# Nanobody design against a Microbacterium core-binding domain protein

The target was a core-binding (CB) domain-containing protein from Microbacterium, possibly represented here by a single domain.

Target sequence: MTTKQPAGQGGGGEKQQRRSRSRQPGSIQAYDTDAGKRWRFQIYVLKDPEYPEMGSRRLTRSGFTSTDEANDALQEALKQRKQNEKFGNKVPAVGTYADEWAAGLKLAASTITGYKKIIRNHIRPQLGAIRLDKLTATRIARHYRDLEDHGRNDEYGKGQPLSANSVHKVHVVLGAILDAGT

The site was a largely helical surface near its C-terminus, mixing nonpolar side chains with histidines and charged residues. The starting binder was a nanobody (VHH) that reached it with all three complementarity-determining regions (CDRs).

Starting nanobody sequence: QVQLQESGGGLVQAGGSLRVSCAASGRLFGMYTTAWFRQAPGKEREFLAAMNIAERTKYGDSVRGRFTISRDYAKNSVDLQLDGLRPEDTAVYYCAALFTYFPPAREEDYTYWGQGTQVTVSS

Predicted complex (target, then binder):
Amino acid sequence: MTTKQPAGQGGGGEKQQRRSRSRQPGSIQAYDTDAGKRWRFQIYVLKDPEYPEMGSRRLTRSGFTSTDEANDALQEALKQRKQNEKFGNKVPAVGTYADEWAAGLKLAASTITGYKKIIRNHIRPQLGAIRLDKLTATRIARHYRDLEDHGRNDEYGKGQPLSANSVHKVHVVLGAILDAGT
Amino acid sequence: QVQLQESGGGLVQAGGSLRVSCAASGRLFGMYTTAWFRQAPGKEREFLAAMNIAERTKYGDSVRGRFTISRDYAKNSVDLQLDGLRPEDTAVYYCAALFTYFPPAREEDYTYWGQGTQVTVSS
């Protein structure tokens, strides 16, 4: 079941018996087997590092033959958990974030539709694959000059130059996306 | 969220040159339009120059041809090179920032302001 007391029950180093629900994650527990005393630990880890809101699960590692071995493994698991928690906050690509941002807007439907059209036609094709934290002002400036010179109102390279007023609208939308994501 | 700090002011002889810099901190500053204004004692603030993210520029009539706005990406600053200085250029020089693609020339449109740097031109 959830835990098994060592067969020698009476001598357990720290945790006894039975069973113990309520054990704090990260503690090392002894238990007995036919081959002798063994140790295990339990920690909570993210179910999915990319989606921390899905919560945590209990990770159990067992079968260690000494407390030193168990503790070394525990420290390594804690380091991995810390890295995975950082992964759960990883920075999305501009395009993915822009679509999620637009989907959460609480504005008039026509305004949201206009923003989504700007994202689809003038943000995603050139900037969408760039990570939010890698998008620079220099790259954005080049994009705006390209829009004014050539326009990009479909998937690739086809289109008429945008007026400066149209580039301003792209600038407002992109600024709102980046301000929310950063 | 944008903080602006001017530097480079000082005393200079007429005919001389000076470079004032607007250093910025804050997220997304590179997307802001940065402008330079000045204010002499007893006068209204006067628009001098602006530069947007795409490096498109606008100059006030009184300084066209003498002042040059430029961006230094390494220092994250927008600088104003002041050439051919005259005693009437004596003023406190201010930088300002606004999140826009079209730089307005009116001071009341700008959201963030620096504290100013004094430029004094002696004869």

All structures and binding effects described here were computed, and none was measured. Each candidate was made from and compared with the current lead, initially the starting nanobody. Numbering is sequential along each chain rather than by an antibody scheme, and every mutation is in the nanobody.

## Met31Leu

The model suggested that Met31Leu hindered recognition of the target. In CDR1, Met31 had packed against target Ile140, His171, Leu174 and Leu178, with a backbone hydrogen bond to His171. The variant could not be placed reliably and was dropped. Leucine is also hydrophobic, but its shorter, branched side chain may have fitted this patch less well.

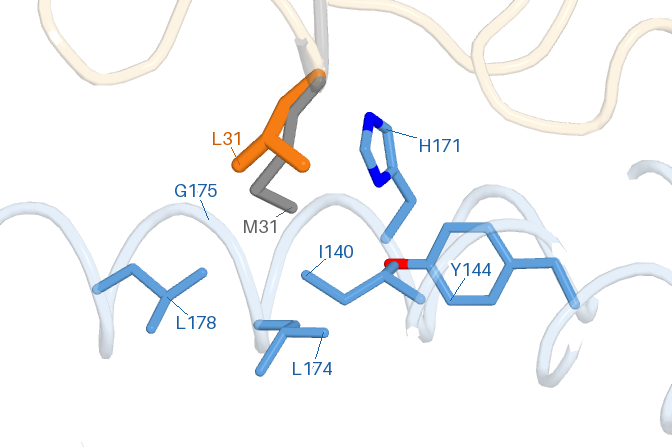
Met31Leu near target Ile140, His171, Leu174 and Leu178, with the old side chain gray, the new one orange and target residues blue. Throughout, dashed lines are the polar contacts of just the one model drawn; the text goes by what most predictions agree on, which may be fewer bonds.

## Ala54Glu

The Ala54Glu variant looked like a far worse binder than the current lead in the prediction. Ala54, in CDR2, had made a backbone hydrogen bond to target Arg145. No dependable pose emerged with glutamate, whose charge may have been awkward near target Glu148 in this arrangement. The lead was unchanged.

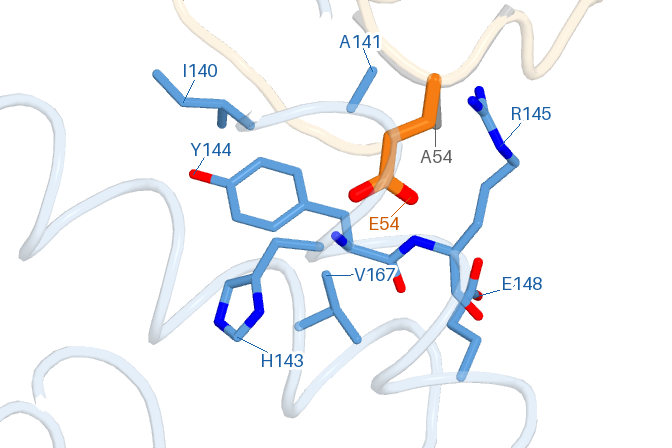
Ala54Glu laid onto the earlier pose, beside target Tyr144, Arg145 and Glu148.

## Met31Phe

Between the current lead and the Met31Phe variant, the better predicted binder was the lead, which was kept. The variant's position on the target was uncertain. A rigid ring probably could not follow the surface between target Ile140 and Leu178 as flexible methionine had.

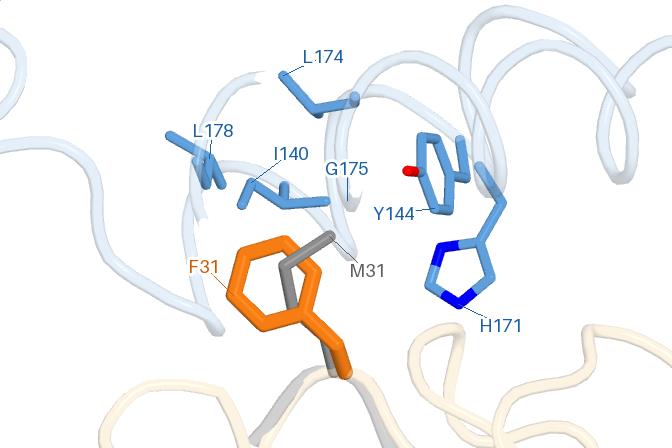
Met31Phe among target Ile140, His171, Leu174 and Leu178.

## Ala54Glu, Glu55Leu and Asp109Ser

Incorporating Ala54Glu, Glu55Leu and Asp109Ser was predicted to reduce affinity sharply. Neither Glu55 in CDR2 nor Asp109 in CDR3 had touched the target consistently. Removing those acids did not rescue Glu54, and this candidate, also lacking a trustworthy pose, was set aside.

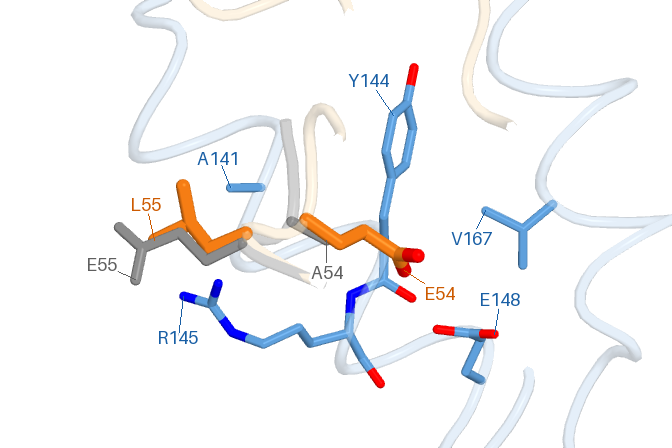
Ala54Glu and Glu55Leu laid onto the earlier pose, with target Tyr144, Arg145 and Glu148.

## Arg27Thr, Met31Leu and Phe99Lys

The Arg27Thr, Met31Leu and Phe99Lys mutant was expected to bind far less avidly than the current lead. Arg27 in CDR1 had hydrogen-bonded to target Thr182, and Phe99 in CDR3 had rested on target His171 and Gly175. Shortening one and charging the other plausibly compounded the loss of Met31, but no clear complex was available to show how. None was kept.

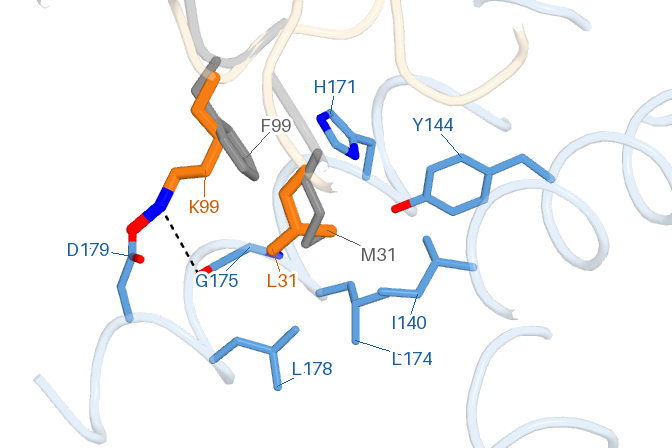
Met31Leu and Phe99Lys near target His171, Gly175, Leu178 and Asp179.

## Tyr101Glu

The model indicated that Tyr101Glu severely hindered recognition. In CDR3, Tyr101 had packed against target Tyr144, Glu148, Val167, His168 and His171, hydrogen-bonding to Glu148 and, through its backbone, to His168. The variant found no convincing pose and was dropped. Losing the ring and facing Glu148 with another acid were likely causes.

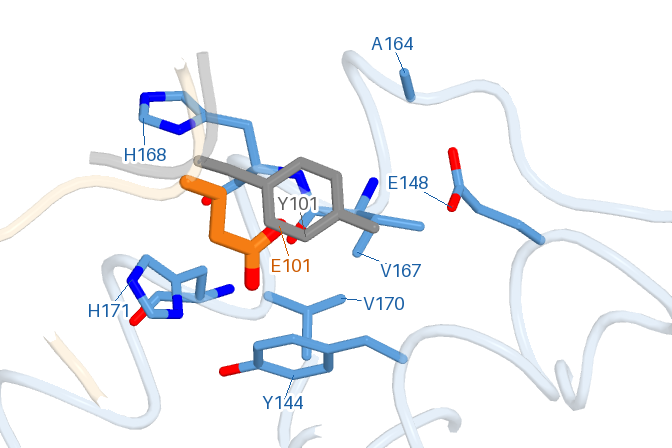
Tyr101Glu laid onto the earlier pose, among target Tyr144, Glu148, Val167, His168 and His171.

## Met31Leu, Ala54Glu and Thr57Ala

The variant with Met31Leu, Ala54Glu and Thr57Ala looked like a better binder in the prediction and became the current lead. Its pose shifted. Leu31 packed on target Ala137 and Ile140 and retained the backbone bond to His171. Glu54 lay against target Tyr144 and hydrogen-bonded to the Arg145 backbone, although it sat close to the like charge of Glu148. Nanobody Arg27 traded packing on target Thr182 for packing on Asp133 and a bond to the Leu135 backbone, while nanobody Leu28 lost its packing on Leu178 and Asp179.

Position 57, in CDR2, made no steady contact before or after. The contacts did not explain why mutations that were unfavorable alone succeeded in this combination, and none could be credited individually.

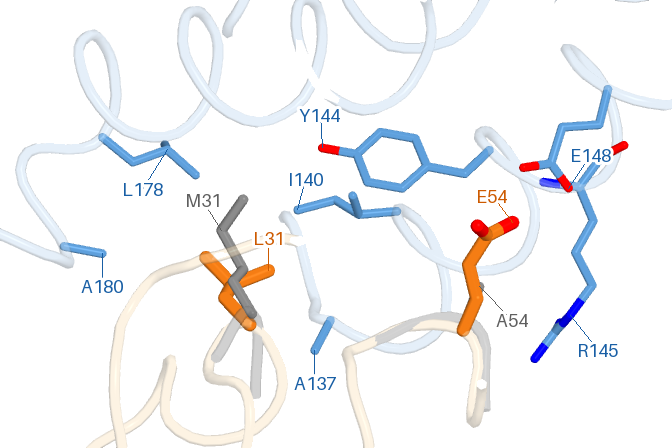
Met31Leu and Ala54Glu with target Ala137, Ile140, Tyr144, Arg145 and Glu148.

## Tyr32Phe

Of the current lead and the Tyr32Phe variant, the lead was by far the better predicted binder and stayed in place. Tyr32, in CDR1, had hydrogen-bonded to the backbone of target Ala180. The variant lacked only the hydroxyl yet had no reliable placement, suggesting that this bond helped anchor the loop.

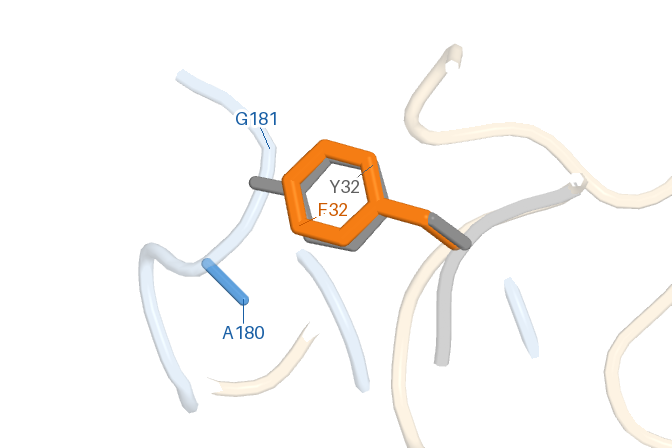
Tyr32Phe laid onto the earlier pose, next to target Ala180 and Gly181.

## Gly30Asn, Leu31Met and Tyr101Lys

Incorporating Gly30Asn, Leu31Met and Tyr101Lys was computed to reduce affinity greatly, and the candidate was dropped. Gly30 in CDR1 had only grazed target Ala137, and Leu31 had packed there and on Ile140. Tyr101 had engaged target Glu148, Val167, His168 and His171. Lysine could complement Glu148 but offered no ring, making it a plausible culprit, though the unresolved pose and accompanying mutations left this open.

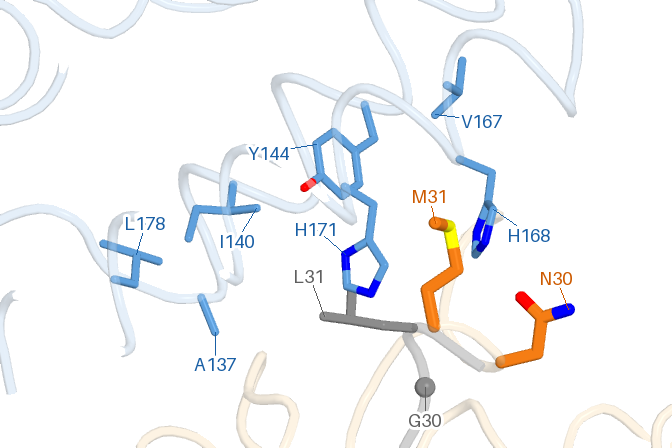
Leu31Met and Gly30Asn near target Ala137, Ile140, His171 and Leu178.

## Leu28Gly, Gly30Leu and Tyr32Trp

The Leu28Gly, Gly30Leu and Tyr32Trp mutant was predicted to bind much less avidly than the current lead, which was retained. Leu28 had brushed target Leu135 and Leu178, and Gly30 had brushed Ala137. Moving the glycine may have reshaped CDR1, and tryptophan removed the hydroxyl available to target Ala180. No firm pose distinguished these possibilities.

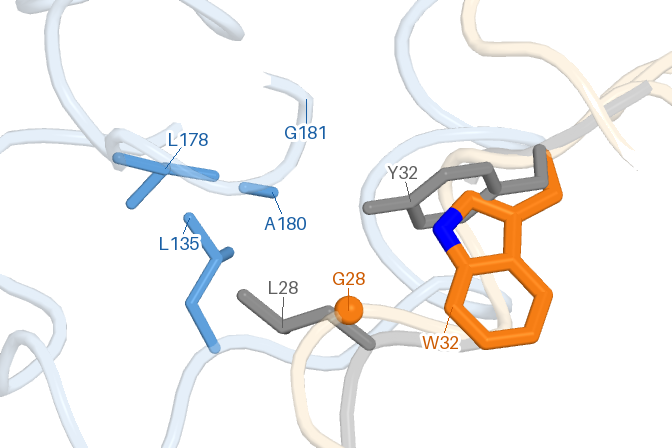
Leu28Gly and Tyr32Trp laid onto the earlier pose, with target Leu135, Leu178 and Ala180.

## Leu28Ile, Gly30Tyr and Arg56Lys

The model suggested that Leu28Ile, Gly30Tyr and Arg56Lys together strongly hindered recognition. Positions 28 and 30 had made only light contact, whereas Arg56 in CDR2 had formed a salt bridge with target Glu148. Lysine's shorter reach or tyrosine's bulk near target Ala137 could have been responsible. The candidate could not be positioned with confidence and was discarded.

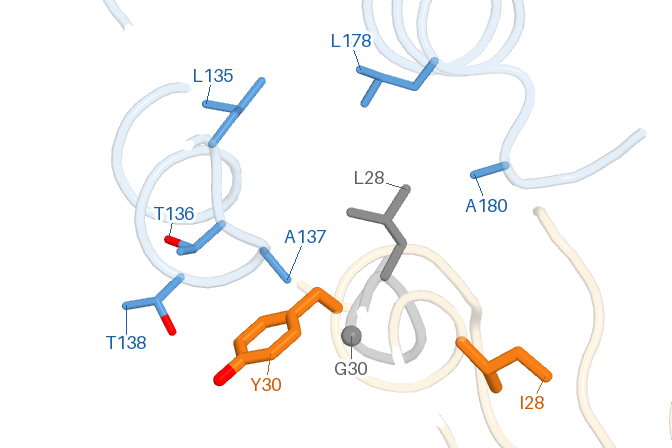
Gly30Tyr and Leu28Ile laid onto the earlier pose, near target Leu135, Ala137 and Leu178.

## Glu54Val

The Glu54Val variant looked like a better binder in the prediction and became the current lead. Valine gave up glutamate's hydrogen bond to the target Arg145 backbone but packed against Ala141, Tyr144 and Arg145. A compact nonpolar group probably suited this helix face while relieving repulsion from target Glu148. Elsewhere, nanobody Leu31 gained packing on target His171, and nanobody Phe102 on Asn165.

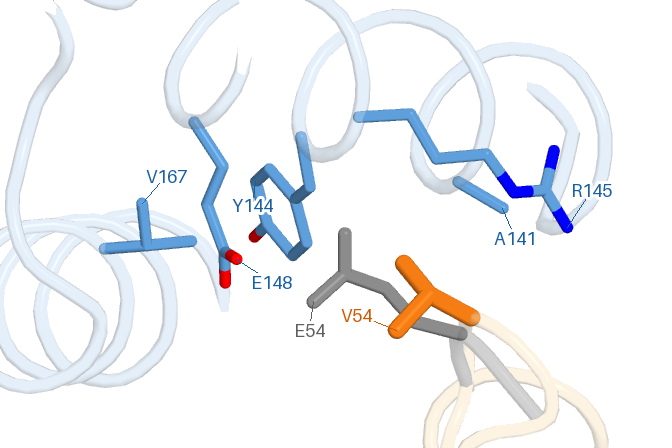
Glu54Val beside target Ala141, Tyr144, Arg145 and Glu148.

## Thr100Tyr

Between the current lead and the Thr100Tyr variant, the prediction heavily favored the lead, so threonine stayed. Thr100, in CDR3, had only skimmed target His168 and His171. The variant yielded no credible complex, perhaps because a large ring crowded those histidines or displaced the neighboring nanobody aromatics.

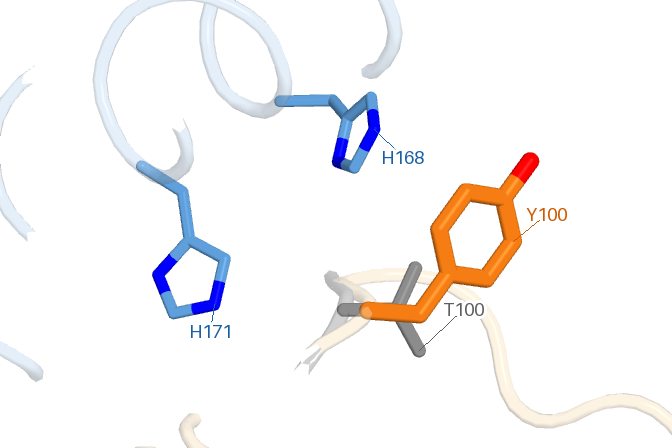
Thr100Tyr next to target His168 and His171.

## Leu31Met

Incorporating Leu31Met was predicted to boost affinity, and the variant became the current lead. Methionine left target Ala137, kept the Ile140 and His171 contacts, and reached Leu174 and Leu178. Nanobody Leu28 regained packing on Leu178, while Tyr32 formed its bond to the target Ala180 backbone and Phe99 packed on that residue. Methionine had now outperformed leucine in two backgrounds, supporting the inference that this patch needed a long, flexible side chain.

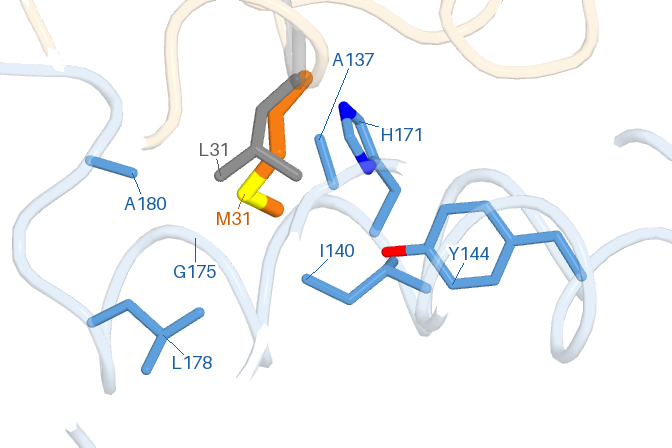
Leu31Met among target Ala137, Ile140, His171 and Leu178.

## Ala57Thr, Leu98Glu and Glu108Ser

The Ala57Thr, Leu98Glu and Glu108Ser mutant was expected to bind about as avidly as the current lead and was not adopted. Neither position 57 nor CDR3 positions 98 and 108 contacted the target steadily in either design, although nanobody Tyr101 lost its packing on target Ala164. Ala57 therefore did not appear essential in this background, unless the other mutations compensated.

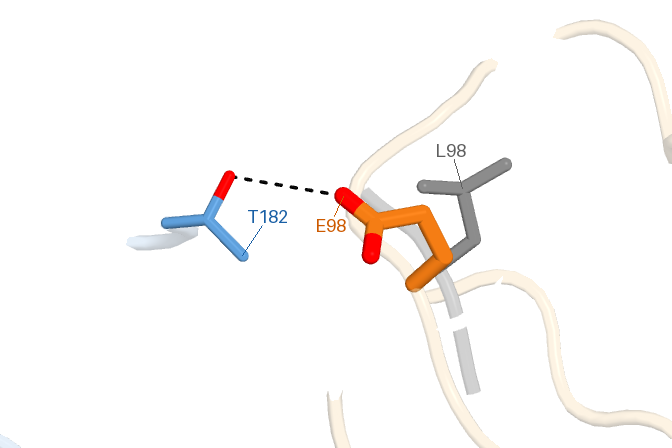
Leu98Glu shown with target Thr182.

## Gly30Ser

The model indicated that Gly30Ser hindered recognition, so glycine was kept. Both residues only grazed target Ala137. Nanobody Val54 and Tyr101 gained backbone hydrogen bonds to target Arg145 and His168, respectively, but Met31 lost its packing on Leu174. Even a small side chain may have altered CDR1 enough to unsettle the adjacent methionine.

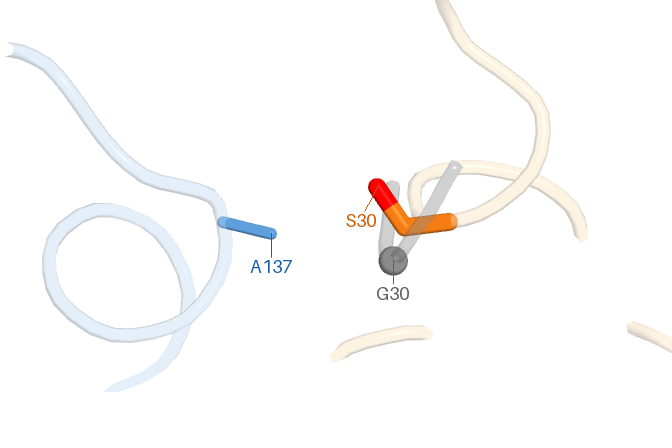
Gly30Ser beside target Ala137.

## Tyr32Glu, Thr100Ser and Phe102Thr

The variant with Tyr32Glu, Thr100Ser and Phe102Thr looked like a far worse binder in the prediction and was rejected. Glu32 lost tyrosine's bond and packing at target Ala180. Ser100 skimmed target His168 and His171 as threonine had. In CDR3, Phe102 had packed on target Ala164, Asn165 and His168, whereas Thr102 made only glancing contact with Ala164 and His168.

Nanobody Tyr101 gained a backbone bond to His168, but Arg27 released target Asp133 and Leu135, and Val54 left Tyr144. Removing aromatic rings from both sides of the interface was the likely cause, though their shares could not be separated.

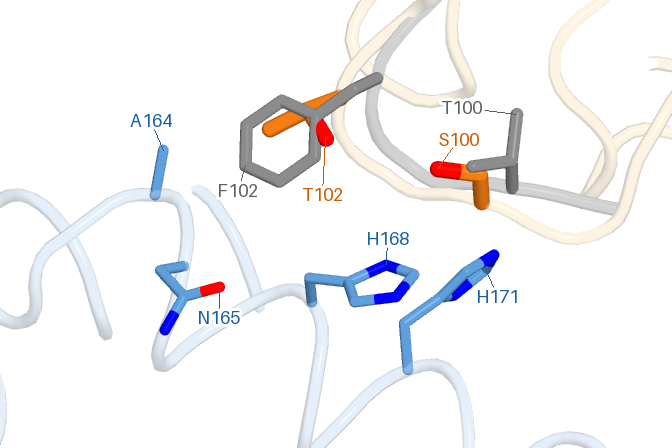
Phe102Thr and Thr100Ser near target Ala164, Asn165, His168 and His171.

## The final design

The best design was the lead obtained with Leu31Met. It differed from the start only by Ala54Val and Thr57Ala, had a confidently modelled interface, and was predicted to bind far better.

Final nanobody sequence: QVQLQESGGGLVQAGGSLRVSCAASGRLFGMYTTAWFRQAPGKEREFLAAMNIVERAKYGDSVRGRFTISRDYAKNSVDLQLDGLRPEDTAVYYCAALFTYFPPAREEDYTYWGQGTQVTVSS

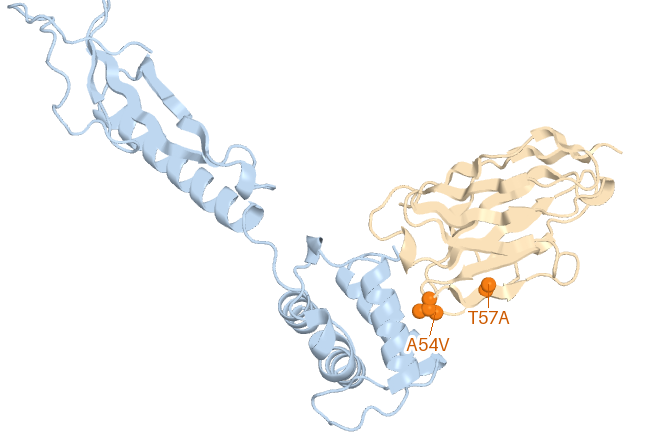
The final complex, with the target pale blue, the nanobody pale orange and side chains that differ from the start as orange spheres.

## What this target wants from a binder

The predictions favored hydrophobic packing around target Ile140, Tyr144 and His171, bordered by polar anchors. In CDR1, they favored flexible Met31 reaching target Leu174 and Leu178, glycine at position 30, and the Tyr32 hydroxyl directed at the Ala180 backbone. Arg27 bonded to the target backbone at Leu132 and Leu135, and Leu28 packed on Thr136 and Leu178, though neither was tested alone.

In CDR2, compact, nonpolar Val54 was preferred against target Ala141, Tyr144 and Arg145, alongside Ile53, which was never varied, and the salt bridge from Arg56 to target Glu148. In CDR3, Tyr101 supplied both a ring and a hydrogen bond to Glu148, with Phe99 covering target His171 and Gly175 and Phe102 covering Ala164, Asn165 and His168. Those phenylalanines and Arg56 were changed only in combinations, so their individual importance was less certain.

The predictions disfavored leucine or phenylalanine at position 31, loss of the Tyr32 hydroxyl, a side chain at position 30, bulk at position 100, and replacement of Tyr101 with a charged residue. Acids near target Glu148 were generally best avoided, although Glu54 was accommodated in a shifted pose before valine improved on it.